# An antibody against a helical face of a dihydroneopterin aldolase/epimerase domain

The surface this antibody covers is mostly helix and loop, with aromatic side chains set among charged and polar ones. It belongs to a dihydroneopterin aldolase/epimerase domain-containing protein from Oxalobacteraceae. Nothing here was measured: structures and outcomes alike are computed predictions.

Target: MDTRVISWTIEVADINTQLRVGIWDHEREFQPIRINLSLRAIAPAFPDTIEDCLNYQPICRWITEEWPKQPHTPLLETKMRELMTFVFNFDARVEWVDLAISKPTAISEAYGVGIRMALSRADFEVAFRQSVVAPSVVRHLNNAVLSL

Starting antibody Fv: VH: QVQLQQSDAELVKPGASVKISCKASGYLSTYSNTHWVKQKPEQGLEWIGYILPLIGKTKYNEKFKGKATLTADKSSSTAYMQLNSLTSEDSAVYFCKMSLVDYWGQGTTLTVSS VL: DIVMTQSQKFMSTSLGNRVSVTCKASQNVRTRLAWFQQKPGQSPKTLIYSATNRFSGVPDRFTGSGSGTDFTLTINNVQSEDLAEYFCQQSFSYPLTFGGGTKLEIK

Backbone model:
């Protein structure tokens, strides 16, 4: 008898890390980066074991301990691509990811500057298999402004 | 852009072990799973498992647990599959495949012969 | 395990014709289905991903359709280079599974 499956939402709010990212010379050094991650994964409606559930701890540990070791990149969009790729390839049960990456200290006149992207698995595969990325979206952390 | 290069064909005796390599190159290759697939002429394609090199996460088809061991070396962008206790049933072509860009390696032919 | 069934092991056709290769999943896989082409002596190549999307460089005479349990790869205007075996694969649930393959012969 097949167990019914549904999508569970996992929320990981305000992960703090440090990355070398940006076009300015001082951004070749580490800067604070804030991550907000929401994902949906297929799981049984009534899981019986830990293996039935997606374990998000390795994702969080990688974001804080290993991702900072990656080389500098000029664009936040490159970091977005790296993390989206990692999360979707972490487990085939991941169906959808909403990911925000911000530089809380990059612009003194703002509370933070960053980008946000949400992708279904189908859209992720189109965007990355065809080397096409959805247009960049810029958001401010308070009263976000979408620009493009 | 992304290329997968597998190790050369192997001729081995029953009971031996073999380790097949798959070297990936190109941007984002380390962020993708490396899948392994077995092909026998009359049995089609069978998924063996994958490894995510960034964190060493593996997933195996239950049919291949104990037969196959997947490992990776992040620094060289190389994934490995070790096959143990070889029998004639293990004779096949083995492919690696990168899930992100969906490229296949050229295949490694394994022949187990007495 | 999700069983992927390609009921026709062999198909024969003539140049210029239209052929349809079918694939049935034993349970709902939504659109998490790919089609591969394997020519004799070669590695598989991806034709279709996510049930309907052509992979880069695949001619537009190849189209994928279906969702859920019933999927079709259609080859319009069959060319001599389309002599190959065609496989479906689901990526909805572990273990990932392939169809048994359909060999296309061209008269």
């Amino acid at each position: 008898m097949d167990t019914r499956v549904i999508s569970w939402t996992i929320e990981v709010a305000d992960i703090n890390t440090q990355l070398r990212v940006g076009i300015w010379d001082h951004e070749r050094e580490f800067q604070p980066i804030r991550i907000n991650l929401s994902l949906r994964a297929i799981a049984p409606a009534f899981p019986d074991t830990i293996e039935d559930c997606l374990n998000y701890q390795p994702i969080c540990r990688w974001i804080t301990e290993e991702w900072p070791k990656q080389p500098h990149t000029p664009l936040l969009e490159t970091k977005m691509r790296e993390l989206m790729t990692f999360v979707f390839n972490f487990d085939a049960r991941v169906e959808w990811v909403d990911l925000a990456i911000s530089k809380p200290t990059a612009i003194s006149e703002a509370y933070g500057v960053g980008i946000r992207m949400a992708l279904s698995r189908a859209d992720f595969e189109v965007a990355f298999r065809q080397s096409v990325v959805a247009p960049s979206v810029v958001r401010h952390l308070n009263n976000a402004v979408l620009s493009l | 852009q992304v290329q997968l290069q597998q190790s050369d064909a192997e001729l081995v005796k029953p009971g031996a072990s073999v380790k097949i390599s798959c070297k990936a190159s190109g941007y984002l290759s380390t962020y993708s799973n490396t899948h392994w697939v077995k092909q026998k002429p009359e049995q089609g394609l069978e998924w063996i498992g994958y490894i995510l090199p960034l964190i060493g996460k593996t997933k195996y088809n239950e049919k291949f647990k104990g037969k196959a061991t997947l490992t990776a070396d992040k620094s060289s962008s190389t994934a490995y599959m070790q096959l143990n206790s070889l029998t004639s049933e293990d004779s096949a072509v083995y492919f690696c495949k990168m899930s992100l860009v969906d490229y296949w390696g050229q295949g490694t032919t394994l022949t187990v012969s007495s | 395990d999700i069983v992927m069934t390609q009921s026709q092991k062999f198909m024969s056709t003539s140049l210029g014709n239209r052929v349809s290769v079918t694939c049935k999943a034993s349970q709902n896989v939504r659109t998490r289905l790919a089609w591969f082409q394997q020519k004799p002596g070669q590695s598989p190549k991806t034709l279709i991903y996510s049930a309907t999307n052509r992979f880069s460089g695949v001619p537009d005479r190849f189209t994928g359709s279906g969702s859920g349990t019933d999927f079709t790869l259609t080859i319009n205007n069959v060319q001599s280079e389309d002599l190959a075996e065609y496989f479906c694969q689901q990526s909805f649930s572990y273990p990932l599974t392939f169809g048994g393959g359909t060999k296309l012969e061209i008269k």

Antibody residues are marked HC (heavy chain) or LC (light chain) and numbered sequentially along each chain; unmarked residues are the target's. Each candidate is built on, and compared with, the best design so far, called the reference.

## The first loops of both chains

What happens with HC Y31S + LC R30K? Predicted binding is sharply reduced. In the reference, HC Tyr31 lies against Trp62, Glu82 and Thr85 and hydrogen-bonds to Gln70, Glu82 and, through its backbone, Asn89. LC Arg30 forms a salt bridge with Glu95. The candidate has no reliable pose. Lysine keeps the charge, so the lost ring is the likelier cause, though neither substitution is tested alone.

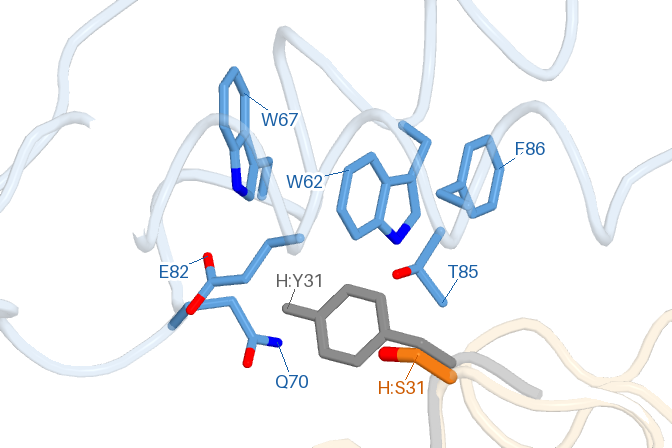
HC Y31S near Trp62, Gln70, Glu82 and Thr85, with the old side chain gray, the new one orange and target residues blue. Only one of the repeated predictions is pictured each time, with dashes for its possible hydrogen bonds; the description keeps to bonds found in a majority of the models.

How does HC S32K fare in CDR-H1? The modelled interaction gets much weaker. The serine only grazes Asn89, yet with lysine the model cannot place the antibody confidently. A long, charged side chain may be hard to accommodate here.

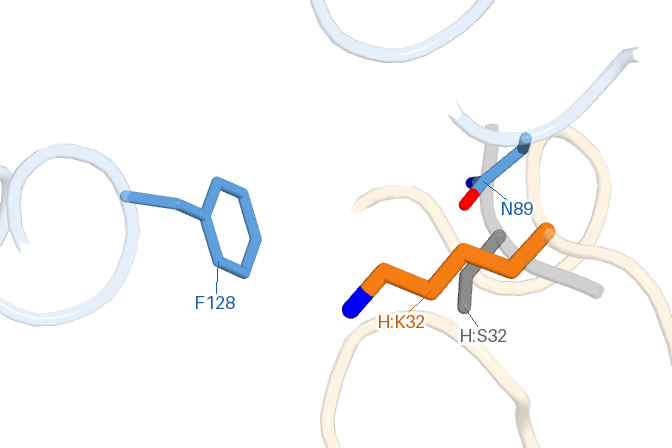
HC S32K beside Asn89 and Phe128.

## The third loops

What about HC V101T + LC F92L? This candidate is more likely to bind, by the model, and becomes the reference. HC Thr101 brushes Arg129 as valine did, and LC Leu92 takes over the ring's nonpolar contact with Ile42. HC Leu28 and HC Tyr31 actually lose contacts with Glu82, so the contacts don't explain the gain.

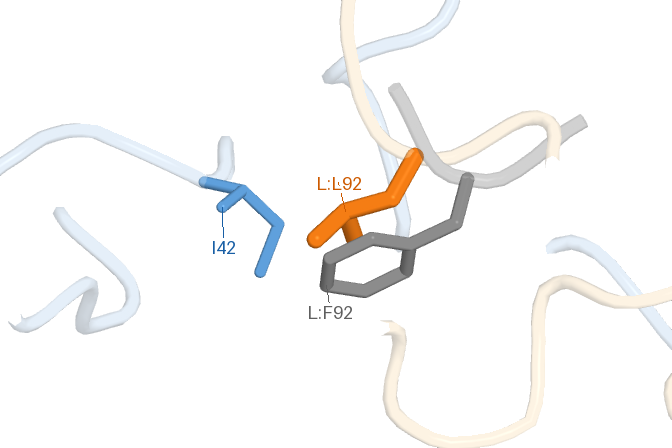
LC F92L next to Ile42.

## CDR-H1 and CDR-H2 around Arg81 and Phe86

What follows from HC Y27A + HC K57S? Predicted binding drops steeply, and no dependable pose remains. HC Tyr27 had only skimmed Thr78, while HC Lys57 rested on Phe90 and hydrogen-bonded to its backbone. Serine probably cannot reach that far, but the missing tyrosine could matter too.

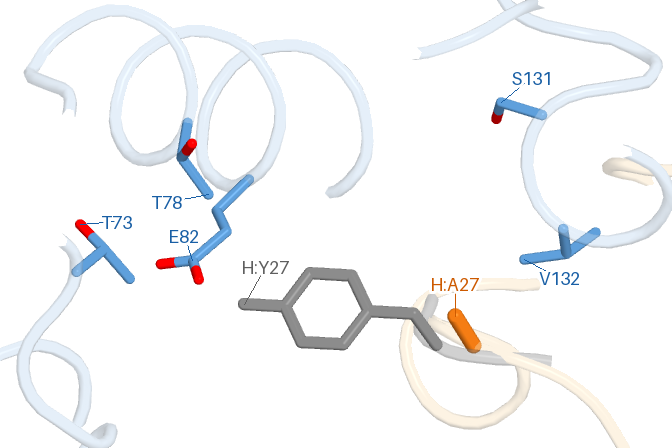
HC Y27A with Thr78, Glu82 and Val132.

And HC Y27M + HC L54N? The model finds this pair far less likely to bind and settles on no trustworthy pose. Besides removing the HC Tyr27 ring, it replaces a leucine lying against Trp62 and Phe86 with a polar amide, plausibly a poor partner for those aromatics.

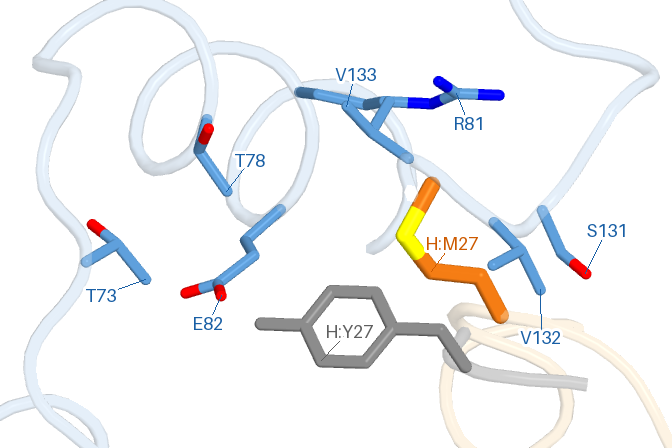
HC Y27M near Thr78, Arg81 and Glu82, with the variant laid onto the earlier design's pose.

Where does HC L28Y + HC I55E lead? To a much weaker modelled interaction, with the pose uncertain. HC Leu28 sat against Arg81, and HC Ile55 among Trp62, Phe86 and Phe90. Burying a carboxylate among rings is usually costly, although the bulkier tyrosine may share the blame.

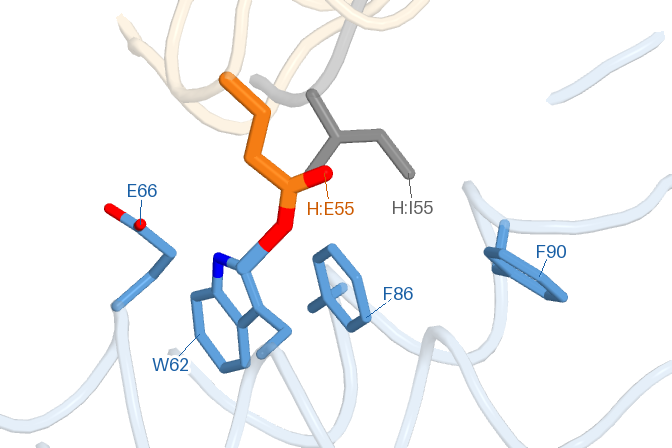
HC I55E with Trp62, Glu66, Phe86 and Phe90.

## CDR-H3 and the Phe124 region

What does HC L100F do? Predicted binding is greatly improved, and the substitution is carried forward. The reference's leucine has no consistent contact, whereas phenylalanine meets Phe88, Asn89, Arg121, Phe124 and Glu125. The broad ring appears to fill space between helices that leucine fills poorly. HC Leu28 also regains Glu82, and HC Asn33 adds a backbone hydrogen bond to Asn89.

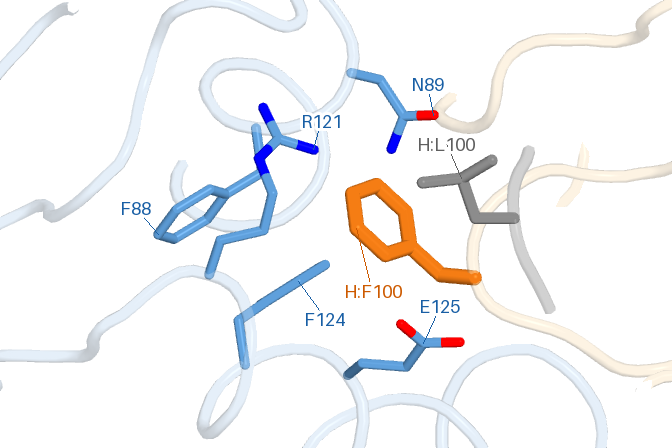
HC L100F among Phe88, Asn89, Arg121, Phe124 and Glu125, with the old binder laid onto the new pose.

How does the model treat HC F100L + HC T101V? The interaction it predicts gets much weaker. HC Leu100 keeps Phe124 and touches Thr85 and Val132, but gives up the ring's other partners. HC Val101 gains Val132, where threonine had no steady contact. Given the previous candidate, losing the phenylalanine is the probable cause.

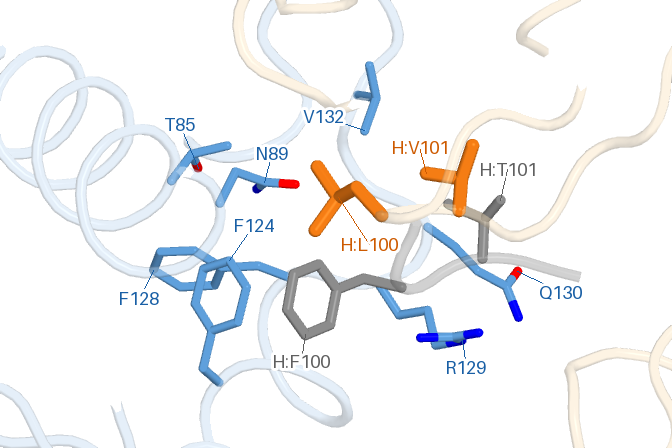
HC F100L + HC T101V with Thr85, Asn89, Phe124 and Val132.

## The heavy chain from Asn89 to Arg81

What comes of HC S32N + HC T34M? The modelled interaction gets stronger, making this the new reference. Where serine grazed Thr85 and Asn89, HC Asn32 sits against Asn89 and hydrogen-bonds to it, though HC Tyr27 loses a bond to Glu82. Neither residue at HC position 34 steadily touches the target. The amide pairing is a plausible explanation, but methionine could contribute indirectly.

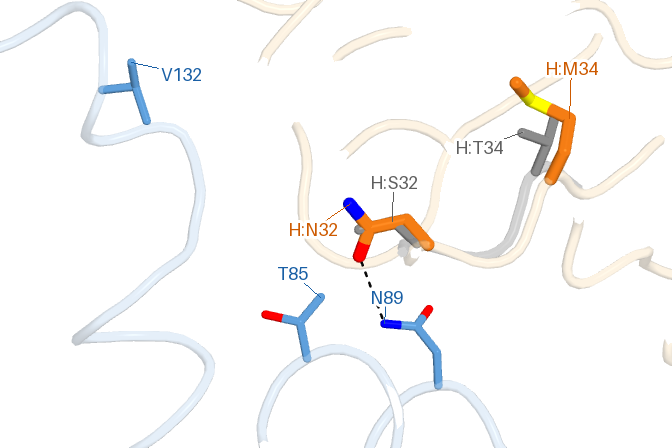
HC S32N + HC T34M with Thr85, Asn89 and Val132.

Does HC T30D make a difference? Predicted binding is essentially unchanged, so the reference stays. Neither side chain holds a contact with the target, which may be why the charge is tolerated. HC Tyr27 picks up Ala134 and Pro135 without evident benefit.

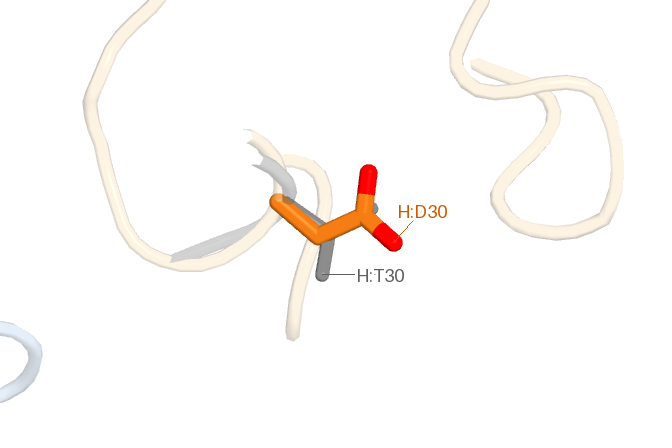
HC T30D, with no target residue close enough to be drawn.

What of HC Y27W + HC L52H? By the model, binding is far less likely, and no convincing pose emerges. HC Tyr27 had leaned on Arg81, and HC Leu52 on Phe86 and Asn89. Tryptophan may be too large, or histidine too polar beside Phe86.

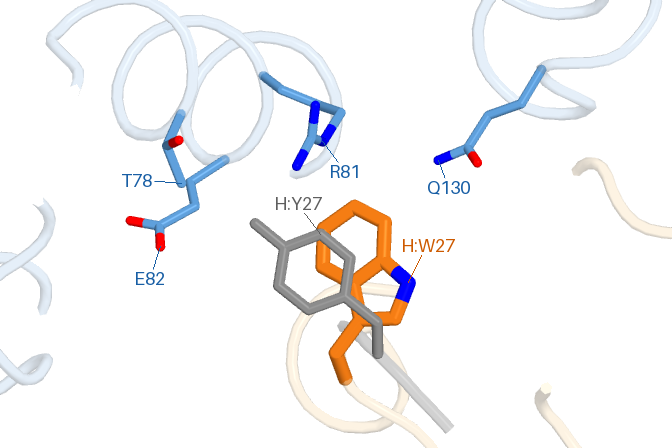
HC Y27W near Thr78, Arg81 and Glu82.

How about HC Y27H + HC S99D? The modelled interaction holds about level, and the pair is not kept. Histidine lets go of Arg81, aspartate skims Asn89 as serine did, and HC Tyr31 loses its hydrogen bond to Gln70. Neither lost contact seems essential.

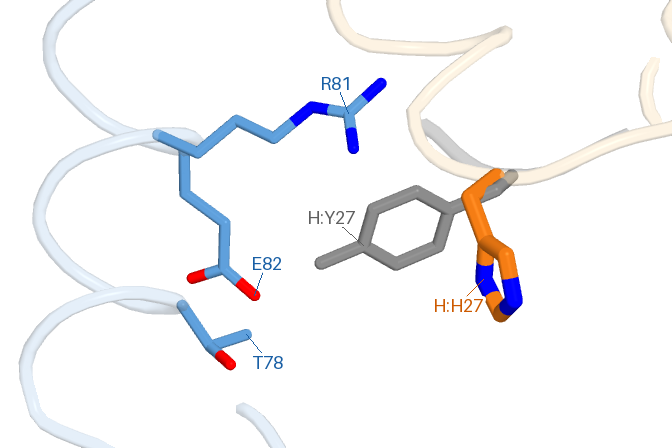
HC Y27H with Thr78, Arg81 and Glu82.

What is the effect of HC L28I? Predicted binding is strongly reduced. Isoleucine keeps Arg81 but trades Glu82 for Thr85, while HC Tyr27 gains a hydrogen bond to Glu82. That modest rearrangement hardly explains so large a loss; branching next to the backbone may strain the loop.

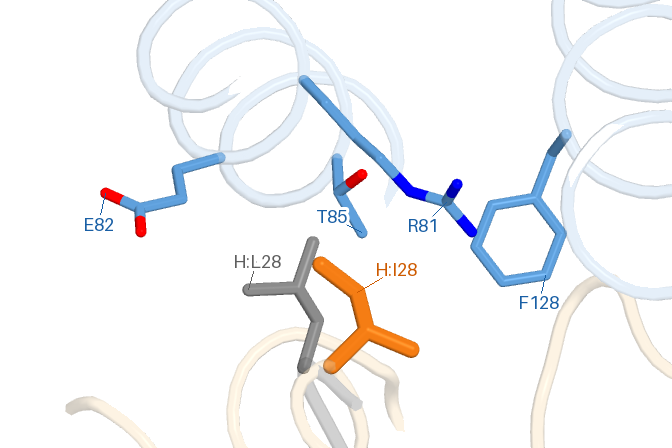
HC L28I with Arg81, Glu82 and Thr85.

And HC N32Q? Predicted binding stays about the same, as does the reference. Glutamine loses the hydrogen bond to Asn89 but still lies against it and reaches Phe128. New hydrogen bonds, from HC Ser99 to Asn89 and LC Ser50 to Glu125, may compensate. Either neutral amide seems to fit where lysine did not.

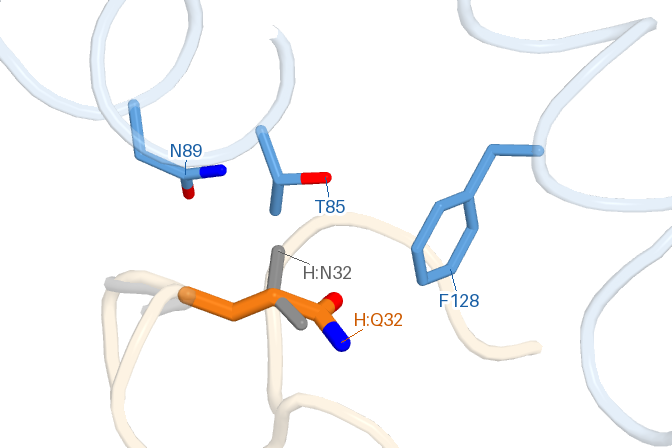
HC N32Q beside Thr85, Asn89 and Phe128.

## The aromatic patch and the rim

What results from HC Y31T + HC K57Y? The modelled interaction weakens greatly, and the antibody shifts. HC Thr31 touches Arg81 and Phe128, abandoning the tyrosine's place among Trp62, Gln70, Glu82, Thr85, Phe86 and Asn89. HC Tyr57 meets Phe86 and Phe90 but lacks lysine's hydrogen bond, and HC Leu28 loses Arg81 and Glu82. As with serine earlier, HC Tyr31 looks like an anchor, though it is never changed alone.

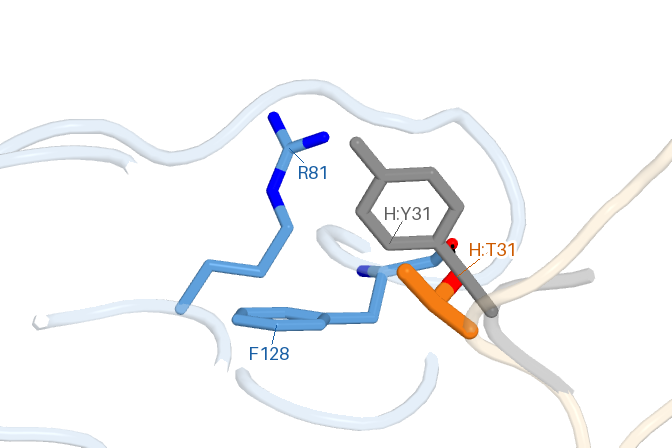
HC Y31T with Arg81 and Phe128, the old binder laid onto the new pose.

What changes with HC Y27F + LC S56T? Predicted binding is about the same, and neither is adopted. Phenylalanine rests on Arg81 as tyrosine did, suggesting the hydroxyl is dispensable. In CDR-L2, threonine hydrogen-bonds to Arg129 where serine had no steady contact, for no net gain.

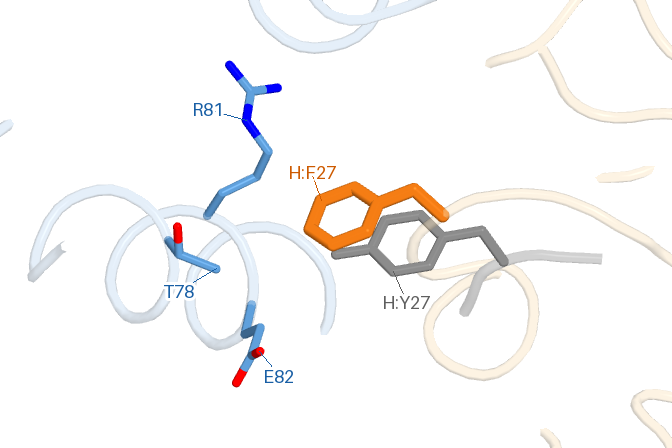
HC Y27F near Thr78, Arg81 and Glu82.

How does HC L54Y + HC Y103Q turn out? It is much less likely to bind, by the model. HC Tyr54 keeps Trp62 and hydrogen-bonds to Gln70 but leaves Phe86, and neighboring HC Ile55 loses Trp62. HC position 103 makes no steady contact either way. Disturbed nonpolar packing is a likely cause, though an indirect effect of glutamine remains possible.

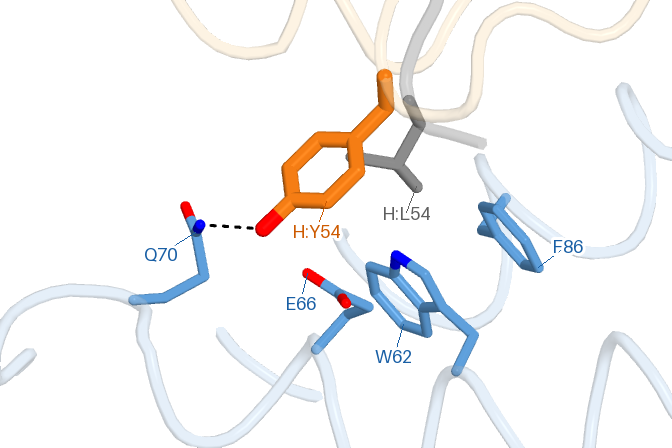
HC L54Y with Trp62, Gln70 and Phe86.

## What this surface wants

The best design carries HC S32N + HC T34M + HC L100F + HC V101T + LC F92L. Its predicted binding is far better than the start's, and the model is confident in its interface.

Final sequence: VH: QVQLQQSDAELVKPGASVKISCKASGYLSTYNNMHWVKQKPEQGLEWIGYILPLIGKTKYNEKFKGKATLTADKSSSTAYMQLNSLTSEDSAVYFCKMSFTDYWGQGTTLTVSS VL: DIVMTQSQKFMSTSLGNRVSVTCKASQNVRTRLAWFQQKPGQSPKTLIYSATNRFSGVPDRFTGSGSGTDFTLTINNVQSEDLAEYFCQQSLSYPLTFGGGTKLEIK

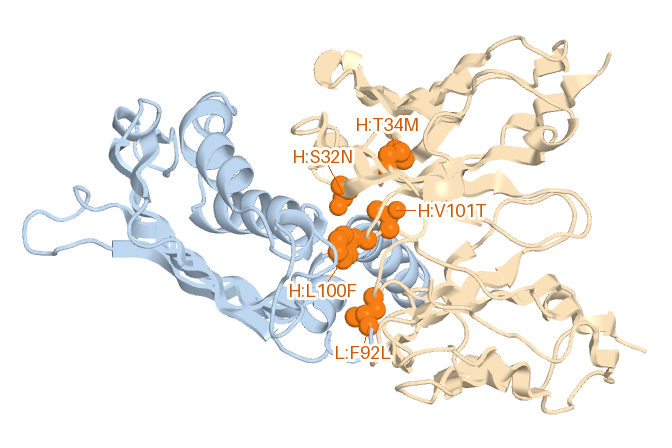
The final complex, target pale blue and binder pale orange, with side chains that differ from the start as orange spheres.

Most clearly, the predictions favor phenylalanine over leucine at HC position 100, against Phe88 and Phe124, and leucine over isoleucine at HC position 28, against Arg81 and Glu82. Beside Asn89, they favor a neutral amide at HC position 32 and disfavor lysine.

On evidence from paired substitutions, they also favor keeping HC Tyr31, HC Lys57 and the aliphatic HC Leu52, HC Leu54 and HC Ile55 over Trp62, Phe86 and Phe90. On the light-chain side, LC Leu92 covers Ile42, while the untested LC Tyr49 and LC Phe55 lie against Arg129.

HC position 27 accepts phenylalanine or histidine, and HC position 30 tolerates aspartate. The changes the model argues against are shrinking HC Tyr31, putting polar groups on the aromatic patch, and giving up nonpolar packing for an extra hydrogen bond.